Researcher: The surface of interest is a largely helical face of the HTH marR-type domain-containing protein from Actinomycetes, covered by a 63-residue minibinder. MarR-type domains are best known as DNA-binding transcription regulators. These are the sequences.
Target: MRADPPGDENTTPFELMTLLRRLNVELDRFVEGFAVGHALHRTDLNAVVVIMDAARQDRPLSPGALGAQLNLSAPATTALLNRLEQAGHIERSRSTTDRRKVELSLHEQAVTLAGSFFAPLARQLSAVLERFSEEERALIRRFLTESTEATMRAREESTGPGGRESAPAPPPAG
Starting binder: SKEEIEKIIEKYEKMRERAEKELEKRLEEAGGDKEKRIFYMAPHFYPMFLLDKSMEYEIEEVL

Predicted complex (target, then binder):
């Protein structure tokens, strides 16, 4: 009986878009709570990101390499690293292959503290998803994946230099 | 410029992909253990938060 269409009151694409926007607002509110308590200045944030990504690639940065990448003097690099280490954001260790080399990484405590903050969100969302069947979760996965890709394409159309050509036509003259 | 914004987006997409691949590996190692999966998922929000904020700042600088 696949021919029986849904009623007129069934979920519409517009209703689903509204629900997606509401979820995004609540997720942003949750993350904002973390941001207020863990804000980093712009330069410090960039340094942490660069350190984290390099370590993830198994190419952890030395202080010198970090300074070069951020275009900082040696004294400025040292001051930045001391600040980040004292605040518990990064740690220094010696390379296992060359003990003369200092390697930078995210501090384990910072990751653990963030995990404690986000654990209630992970638990609540996990509990919601467990109420759905495997088939229903597969549909949700497809929707979220495709919606994410569509949102990325829409941003490219709106913020790129070609936005003028992608924008609605100007009003007609006269 | 569009070129500067596209370079920033591409840079952060690569960083995000590396972080997501690391999480996928940990989730595969956790298998069906729900408590382990939550334990790995929760800290993952932190690197994503850092990447999102850093990308926002870089884009703002070129707009």
């Amino acid at each position: 009986m696949r021919a029986d269409p849904p009623g007129d009151e069934n979920t519409t694409p517009f209703e689903l878009m509204t629900l997606l926007r509401r979820l995004n607002v609540e997720l942003d509110r949750f993350v904002e709570g973390f941001a207020v308590g863990h804000a980093l200045h712009r330069t410090d944030l960039n340094a942490v990101v660069v350190i984290m990504d390099a370590a993830r690639q198994d190419r952890p940065l030395s202080p010198g390499a970090l300074g070069a990448q951020l275009n900082l003097s040696a004294p400025a690099t040292t001051a930045l690293l001391n600040r980040l280490e004292q605040a518990g954001h990064i740690e220094r260790s010696r390379s296992t292959t060359d003990r003369r080399k200092v390697e930078l990484s995210l501090h384990e405590q910072a990751v653990t503290l963030a995990g404690s903050f986000f654990a209630p969100l992970a638990r609540q969302l996990s509990a919601v998803l467990e109420r759905f069947s495997e088939e229903e979760r597969a549909l949700i996965r497809r929707f979220l994946t495709e919606s994410t890709e569509a949102t990325m394409r829409a941003r490219e159309e709106s913020t790129g230099p070609g936005g003028r050509e992608s924008a609605p036509a100007p009003p007609p003259a006269g | 410029s569009k070129e500067e914004i596209e370079k920033i987006i591409e840079k952060y997409e690569k960083m995000r992909e590396r972080a997501e691949k690391e999480l996928e590996k940990r989730l595969e190692e956790a298998g069906g253990d729900k408590e382990k999966r939550i334990f790995y998922m929760a800290p993952h929000f932190y690197p994503m938060f850092l990447l999102d904020k850093s990308m926002e700042y870089e884009i703002e600088e070129v707009l």
What does the binder cover, and what kind of evidence is there?

Modeller: Structures and outcomes alike are computed by a structure prediction model; nobody has measured binding. The modelled surface has a greasy centre and a charged rim. The target's Phe34, Val111, Ala114 and Phe118 form one nonpolar patch, and its Leu45, Val49 and Met52 form another. Around them lie the target's Arg42, Asp53, Arg56, Arg123 and Glu130. The binder's second helix covers most of the nonpolar area, while its first helix runs past Asp53 and Arg56.

Researcher: Round one pairs R18D on the first helix with A42W on the second. What happens to small Ala42 and positive Arg18?

Modeller: Together the mutations are predicted to be strongly damaging, so neither is kept. Arg18 forms a salt bridge with the target's Asp53 and lies against Arg56 and Gln57; Ala42 sits on Gly115, Phe118 and Ala119. With both changed, the model finds no clear placement. R18D probably sets two negative charges against each other, and the bulk of tryptophan may not fit, but the pair can't be separated.

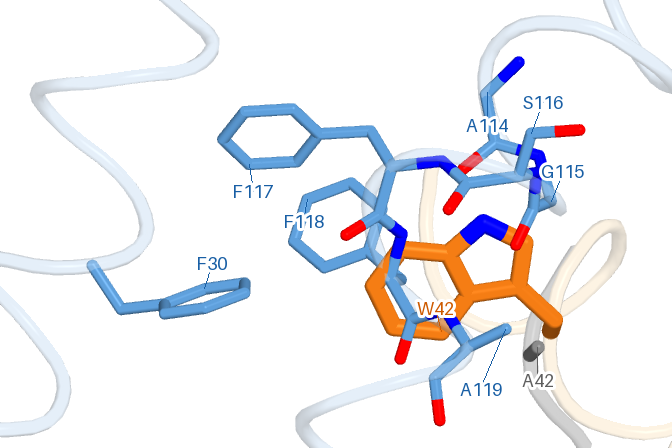
Close-up of A42W laid onto the earlier design's pose, with the old side chain gray, the new one orange and the target's residues, including Gly115, Phe118 and Ala119, blue. Each close-up shows one of several predicted models, with close polar atoms joined by dashes; the description keeps to bonds found in a majority of the models.

Researcher: Next come three mutations on the second helix: K34R, F45A and L50Q.

Modeller: Predicted binding is greatly reduced, and the start remains the running best. Lys34 pairs with the target's Glu130, Phe45 covers Phe118 and Leu121, and Leu50 covers Leu45 and Met52. None of these contacts can be placed reliably afterwards. Two nonpolar side chains are cut back or made polar at once, which likely weakens the greasy centre; K34R at least keeps its charge.

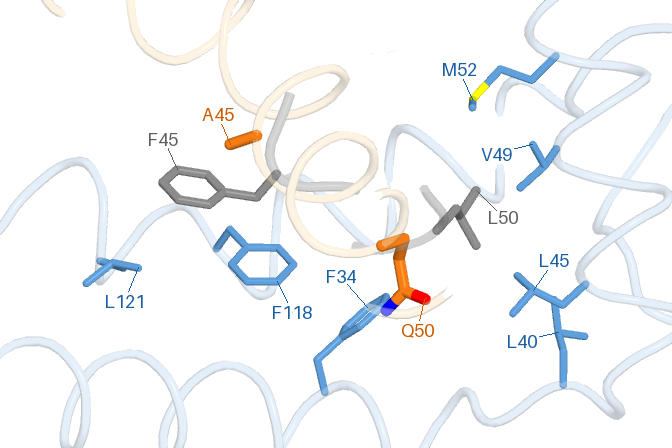
Close-up of F45A and L50Q laid onto the earlier design's pose, near the target's Leu45, Met52, Phe118 and Leu121.

Researcher: Leu50 again, now as L50S, together with E22R on the first helix?

Modeller: This pair is also predicted to be strongly damaging, and it is dropped. Glu22 makes a salt bridge with the target's Arg56, and Leu50 has the same nonpolar neighbours as before. The variant has no dependable pose. Arginine at 22 would likely repel Arg56, while serine offers little nonpolar surface, though the round can't divide the blame.

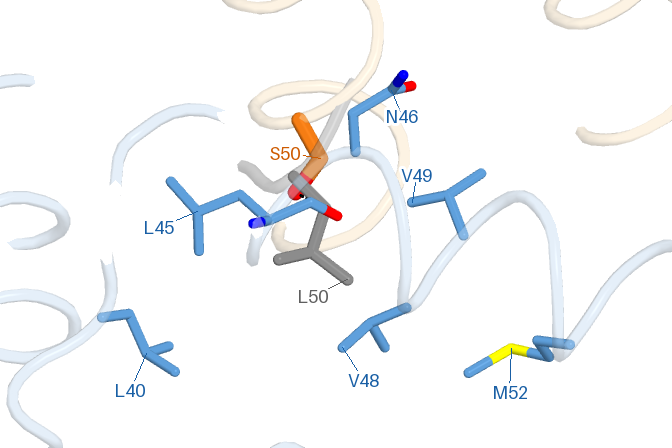
Close-up of L50S, near the target's Leu45, Val49 and Met52.

Researcher: What about K34N with P43Y, both on the second helix?

Modeller: Predicted binding falls sharply, so the start stands. Asn34 loses the salt bridge to the target's Glu130 and has no lasting contact of its own. Position 43 trades Gly115 for Val111 as proline becomes tyrosine, and the whole pose shifts. The lost charge pair is a plausible contributor, but tyrosine's share is unknown.

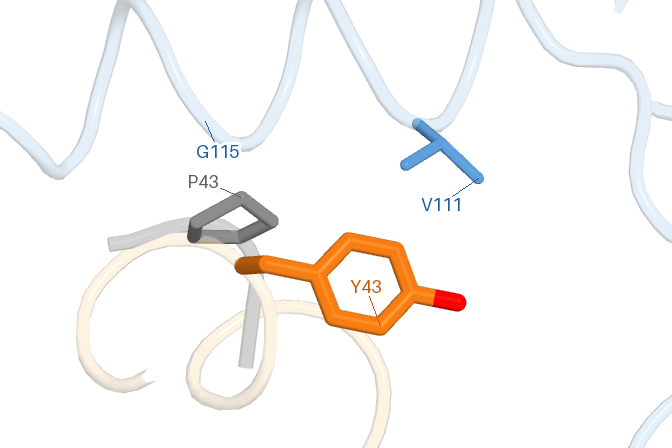
Close-up of P43Y, near the target's Val111 and Gly115.

Researcher: Further along that helix, L51S and E60D are tried together.

Modeller: The double mutation is predicted to be highly damaging and is not carried forward. Leu51 rests on the target's Met52, and Glu60 forms a salt bridge with Arg42; the model loses track of both. Since aspartate keeps the negative charge, the loss of nonpolar surface at 51 is the easier suspect, though not an isolated one.

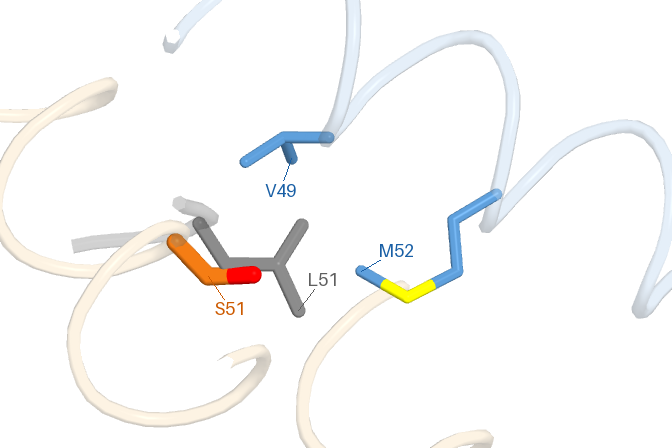
Close-up of L51S, near the target's Val49 and Met52.

Researcher: A single mutation next: A42G, in the middle of the second helix.

Modeller: Predicted binding is reduced, though less drastically than in the earlier rounds, and Ala42 stays. Alanine sits firmly against the target's Gly115, Phe118 and Ala119. Glycine only grazes them, along with Ala122. Losing even one methyl group probably costs some nonpolar contact here.

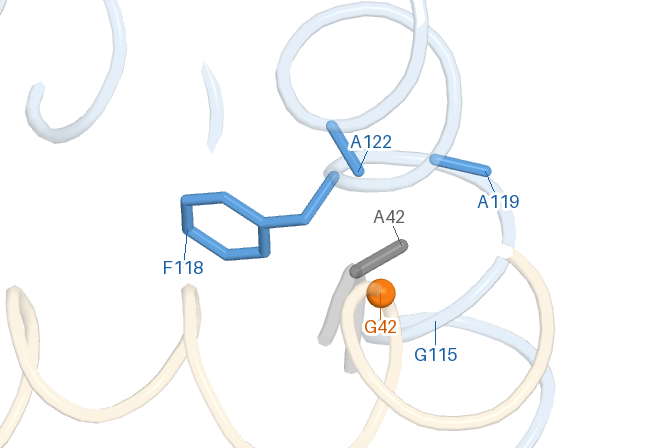
Close-up of A42G, near the target's Gly115, Phe118, Ala119 and Ala122.

Researcher: And Y46E alone, one helical turn on?

Modeller: It is predicted to be severely damaging, so Tyr46 remains. The tyrosine lies on the target's Phe34, Ala110, Val111 and Ala114, and with glutamate the binder no longer has a trustworthy position. A negative charge is likely a poor match for such a nonpolar pocket.

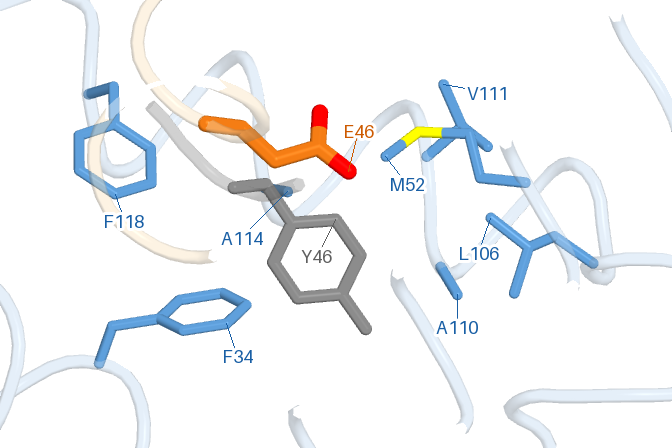
Close-up of Y46E, near the target's Phe34, Ala110, Val111 and Ala114.

Researcher: Position 43 returns, this time alone, as P43L.

Modeller: This one is predicted to be advantageous, and it becomes the running best. Proline touches the target's Gly115; leucine lies on Val111 instead. A flexible nonpolar side chain probably suits valine well, and proline is generally awkward within a helix.

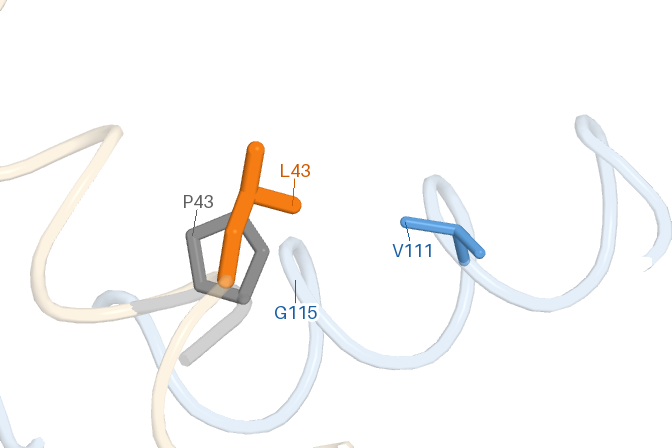
Close-up of P43L, near the target's Val111 and Gly115.

Researcher: On that new background, K2E, Y46D and Y57I go in together. Lys2 is near the start of the first helix, Tyr57 near the end of the second.

Modeller: Predicted binding is greatly reduced, and all three are discarded. Lys2 merely brushes the target's Gly160. Tyr46 covers Phe34, Leu106, Val111 and Ala114, while Tyr57 lies on Arg42 and Leu45. None keeps a clear placement. Aspartate at 46 repeats the problem of charge facing a nonpolar pocket, which may matter most, but this round alone can't show it.

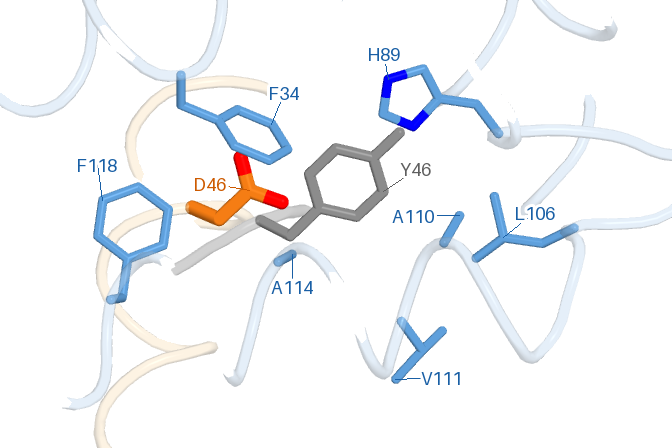
Close-up of Y46D, near the target's Phe34, Leu106, Val111 and Ala114.

Researcher: Does Tyr57 accept leucine, in Y57L with K53A?

Modeller: The pair is predicted to be damaging, to a moderate degree, so both original residues stay. Leu57 still touches the target's Arg42 but loses Leu45, and residue 53 has only a faint contact with Leu45 either way. Elsewhere, Leu43 gains Gly115 and Ser54 gains a hydrogen bond with Asn46, while Glu61 no longer lies against Arg42. Leucine lacks tyrosine's broad aromatic ring, which may explain the thinner contact.

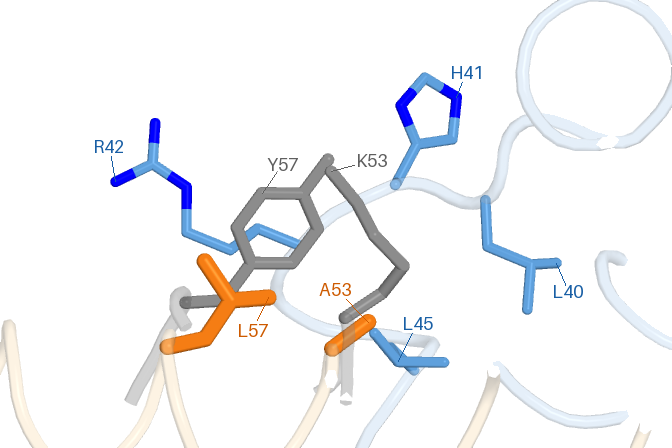
Close-up of K53A and Y57L, near the target's Arg42 and Leu45.

Researcher: Back on the first helix, E22Y is tested alone.

Modeller: Predicted binding drops steeply, and Glu22 is retained. Tyrosine still lies against the target's Arg56, but the salt bridge is gone. Ala19 also loses Arg56 and Tyr46 loses Val111, while Ile38 gains Ala119. Contact without the opposite charge is apparently not enough at this spot.

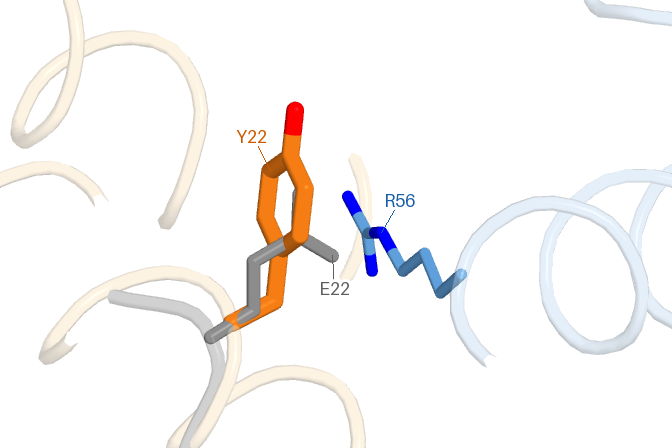
Close-up of E22Y, near the target's Arg56.

Researcher: Then L43P, which restores the starting proline, with S54K and Y57I.

Modeller: The trio is predicted to be damaging, and the running best is unchanged. Pro43 goes back from the target's Val111 to Gly115. Lys54 keeps Leu45 and Val49 and adds Asn46, but Ile57 keeps Arg42 and loses Leu45. Tyr46 gains Ala110, whereas Met15 and Leu51 lose Val49 and Ile38 loses Ala122. The net loss of nonpolar contact fits the result, without singling out one mutation.

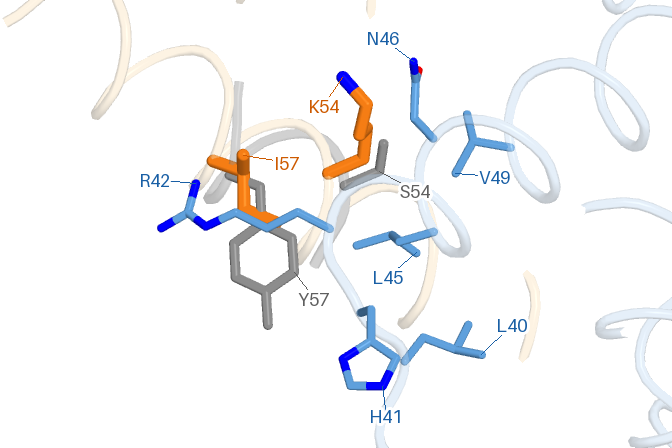
Close-up of S54K and Y57I, near the target's Arg42, Leu45, Asn46 and Val49.

Researcher: What do K34R and L43K do as a pair?

Modeller: Predicted binding is improved, and both are carried forward. Arg34 keeps the salt bridge and contact with the target's Glu130, and Lys43 stays on Val111. These contacts are the same as before, so they don't explain the gain, nor can it be assigned to either mutation.

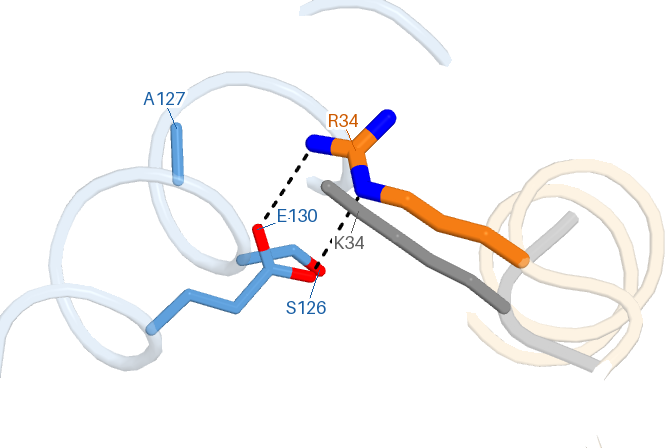
Close-up of K34R, near the target's Glu130.

Researcher: A42G comes back, now with P47E and E56N, all on the second helix.

Modeller: Together they are predicted to be advantageous, and this triple becomes the running best. Gly42 again only skims its neighbours. Glu47 keeps the target's Met52 and adds a salt bridge with Arg56, the likeliest source of the gain, while residue 56 has no lasting contact before or after. Tyr12 gains a hydrogen bond with Asn46 and Glu22 now also lies against Arg56. On the debit side, Ile38 loses Ala122 and Arg34 comes near the like-charged Arg123. Glycine's own effect in this setting is not isolated.

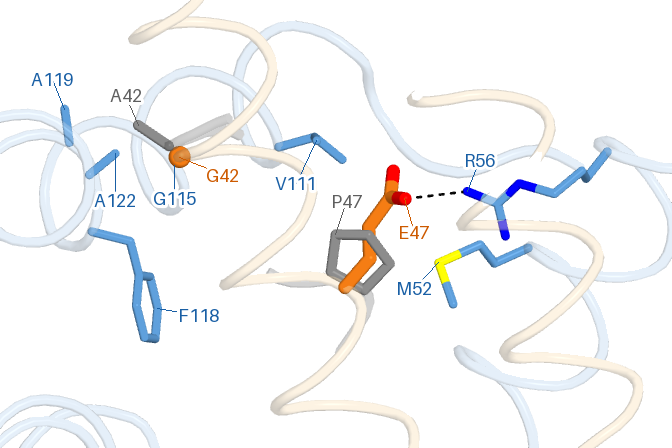
Close-up of A42G and P47E, near the target's Met52, Arg56, Gly115, Phe118 and Ala119.

Researcher: Next are K2E and M15I on the first helix, plus I38E on the second.

Modeller: Predicted binding is reduced, so none is kept. Residue 2 moves from one faint contact, Thr159, to another, Pro161. Ile15 keeps the target's Asp53 but loses Val49. Glu38 gains a salt bridge with Arg123 and gives up Ala119. Meanwhile Glu35 loses its own salt bridge with Arg123, Arg34 loses Glu130, and Tyr12 loses its hydrogen bond. Phe39 gains Gly115, but Lys43 nears the like-charged Arg56. The new charge at 38 possibly just replaces the one already supplied by Glu35.

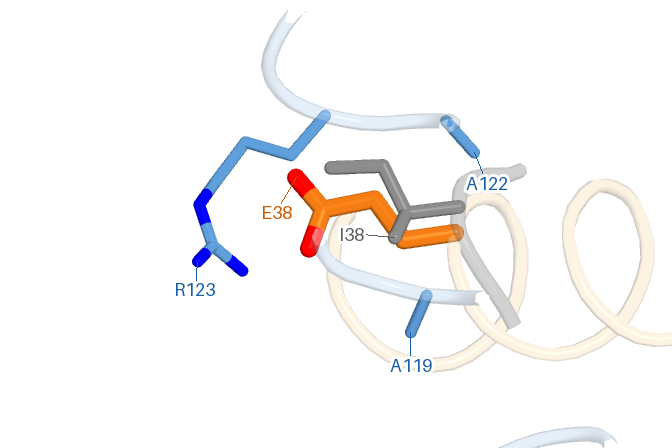
Close-up of I38E, near the target's Ala119, Ala122 and Arg123.

Researcher: And K25R, K43L and E47P together?

Modeller: The combination is predicted to be damaging, and the running best holds. Residue 25 has no steady contact in either form. Leu43 keeps the target's Val111 and gains Gly115 but loses a salt bridge with Glu108; Pro47 keeps Met52 but loses the one with Arg56. Tyr12's hydrogen bond disappears too, despite new contacts from Ile38, Phe39 and Leu50. Losing two charge pairs probably outweighs those gains.

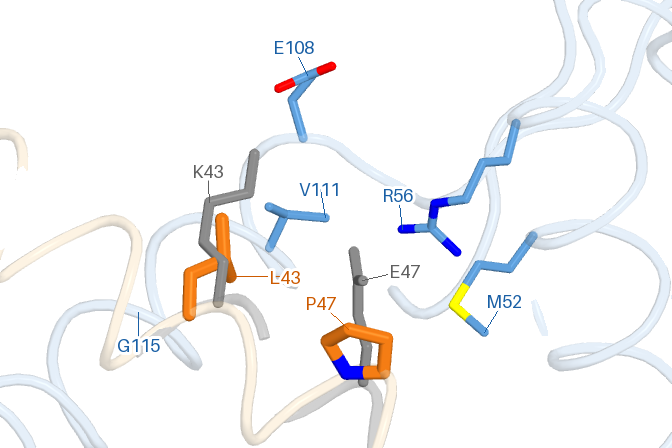
Close-up of K43L and E47P, near the target's Met52, Arg56, Glu108, Val111 and Gly115.

Researcher: Y46D is now tried by itself.

Modeller: It is predicted to be profoundly damaging, and Tyr46 stays. The tyrosine covers the target's Phe34, Val111, Ala114 and Phe118, and the aspartate variant has no reliable pose. With no companion mutation, the loss belongs to this change; a small, charged side chain likely can't replace the aromatic one.

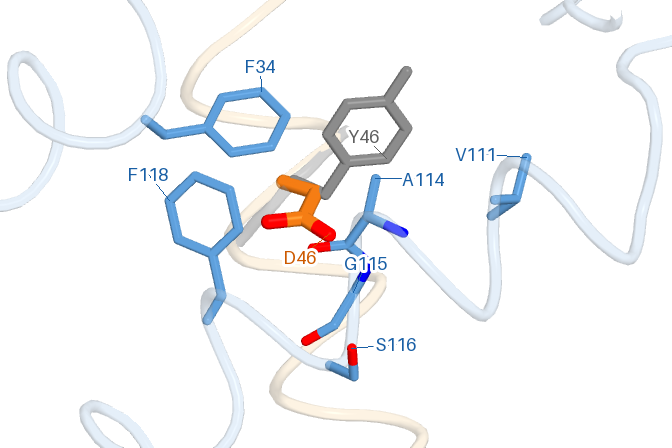
Close-up of Y46D laid onto the earlier design's pose, near the target's Phe34, Val111, Ala114 and Phe118.

Researcher: Which design stands at the end?

Modeller: The overall best is the one carrying K34R, A42G, P43K, P47E and E56N, and its predicted binding is far better than the start's.
Final binder: SKEEIEKIIEKYEKMRERAEKELEKRLEEAGGDREKRIFYMGKHFYEMFLLDKSMNYEIEEVL

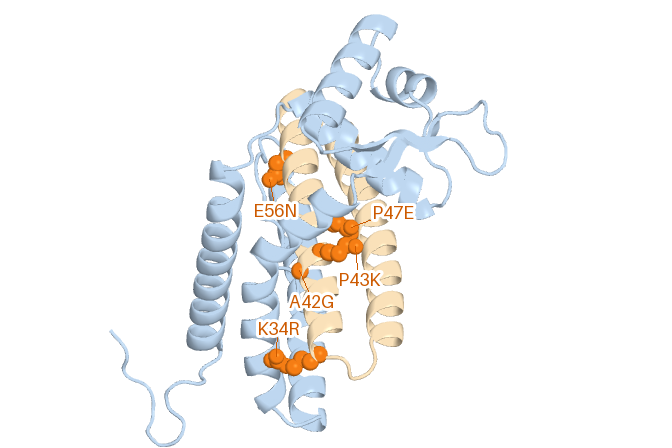
The whole final complex, with the target pale blue, the binder pale orange and the side chains that differ from the start shown as orange spheres.

Researcher: So what does this target want from a binder?

Modeller: The predictions favor a nonpolar, partly aromatic core with matched charges around it. Tyr46 is the clearest anchor: both acidic replacements fail alone. Phe45, Leu50 and Leu51 also cover nonpolar target residues, and polar or trimmed versions do badly, though always in company. Tyr57 looks better than leucine or isoleucine, with the same caveat.

At the rim, Glu22 should stay acidic to face the target's Arg56, since tyrosine fails alone. Glu47 appears to help at that same arginine. A positive residue at 34 suits Glu130, and Arg18 suits Asp53. Position 43 favors leucine over proline on Val111; lysine there, which can also reach Glu108, belongs to the best design but was never tested alone. Position 42 wants something small: glycine hurts alone in the starting design, yet is part of a winning trio.

What to avoid is charge against the nonpolar centre, like charges facing each other at the rim, and credit given to one mutation when several arrive together.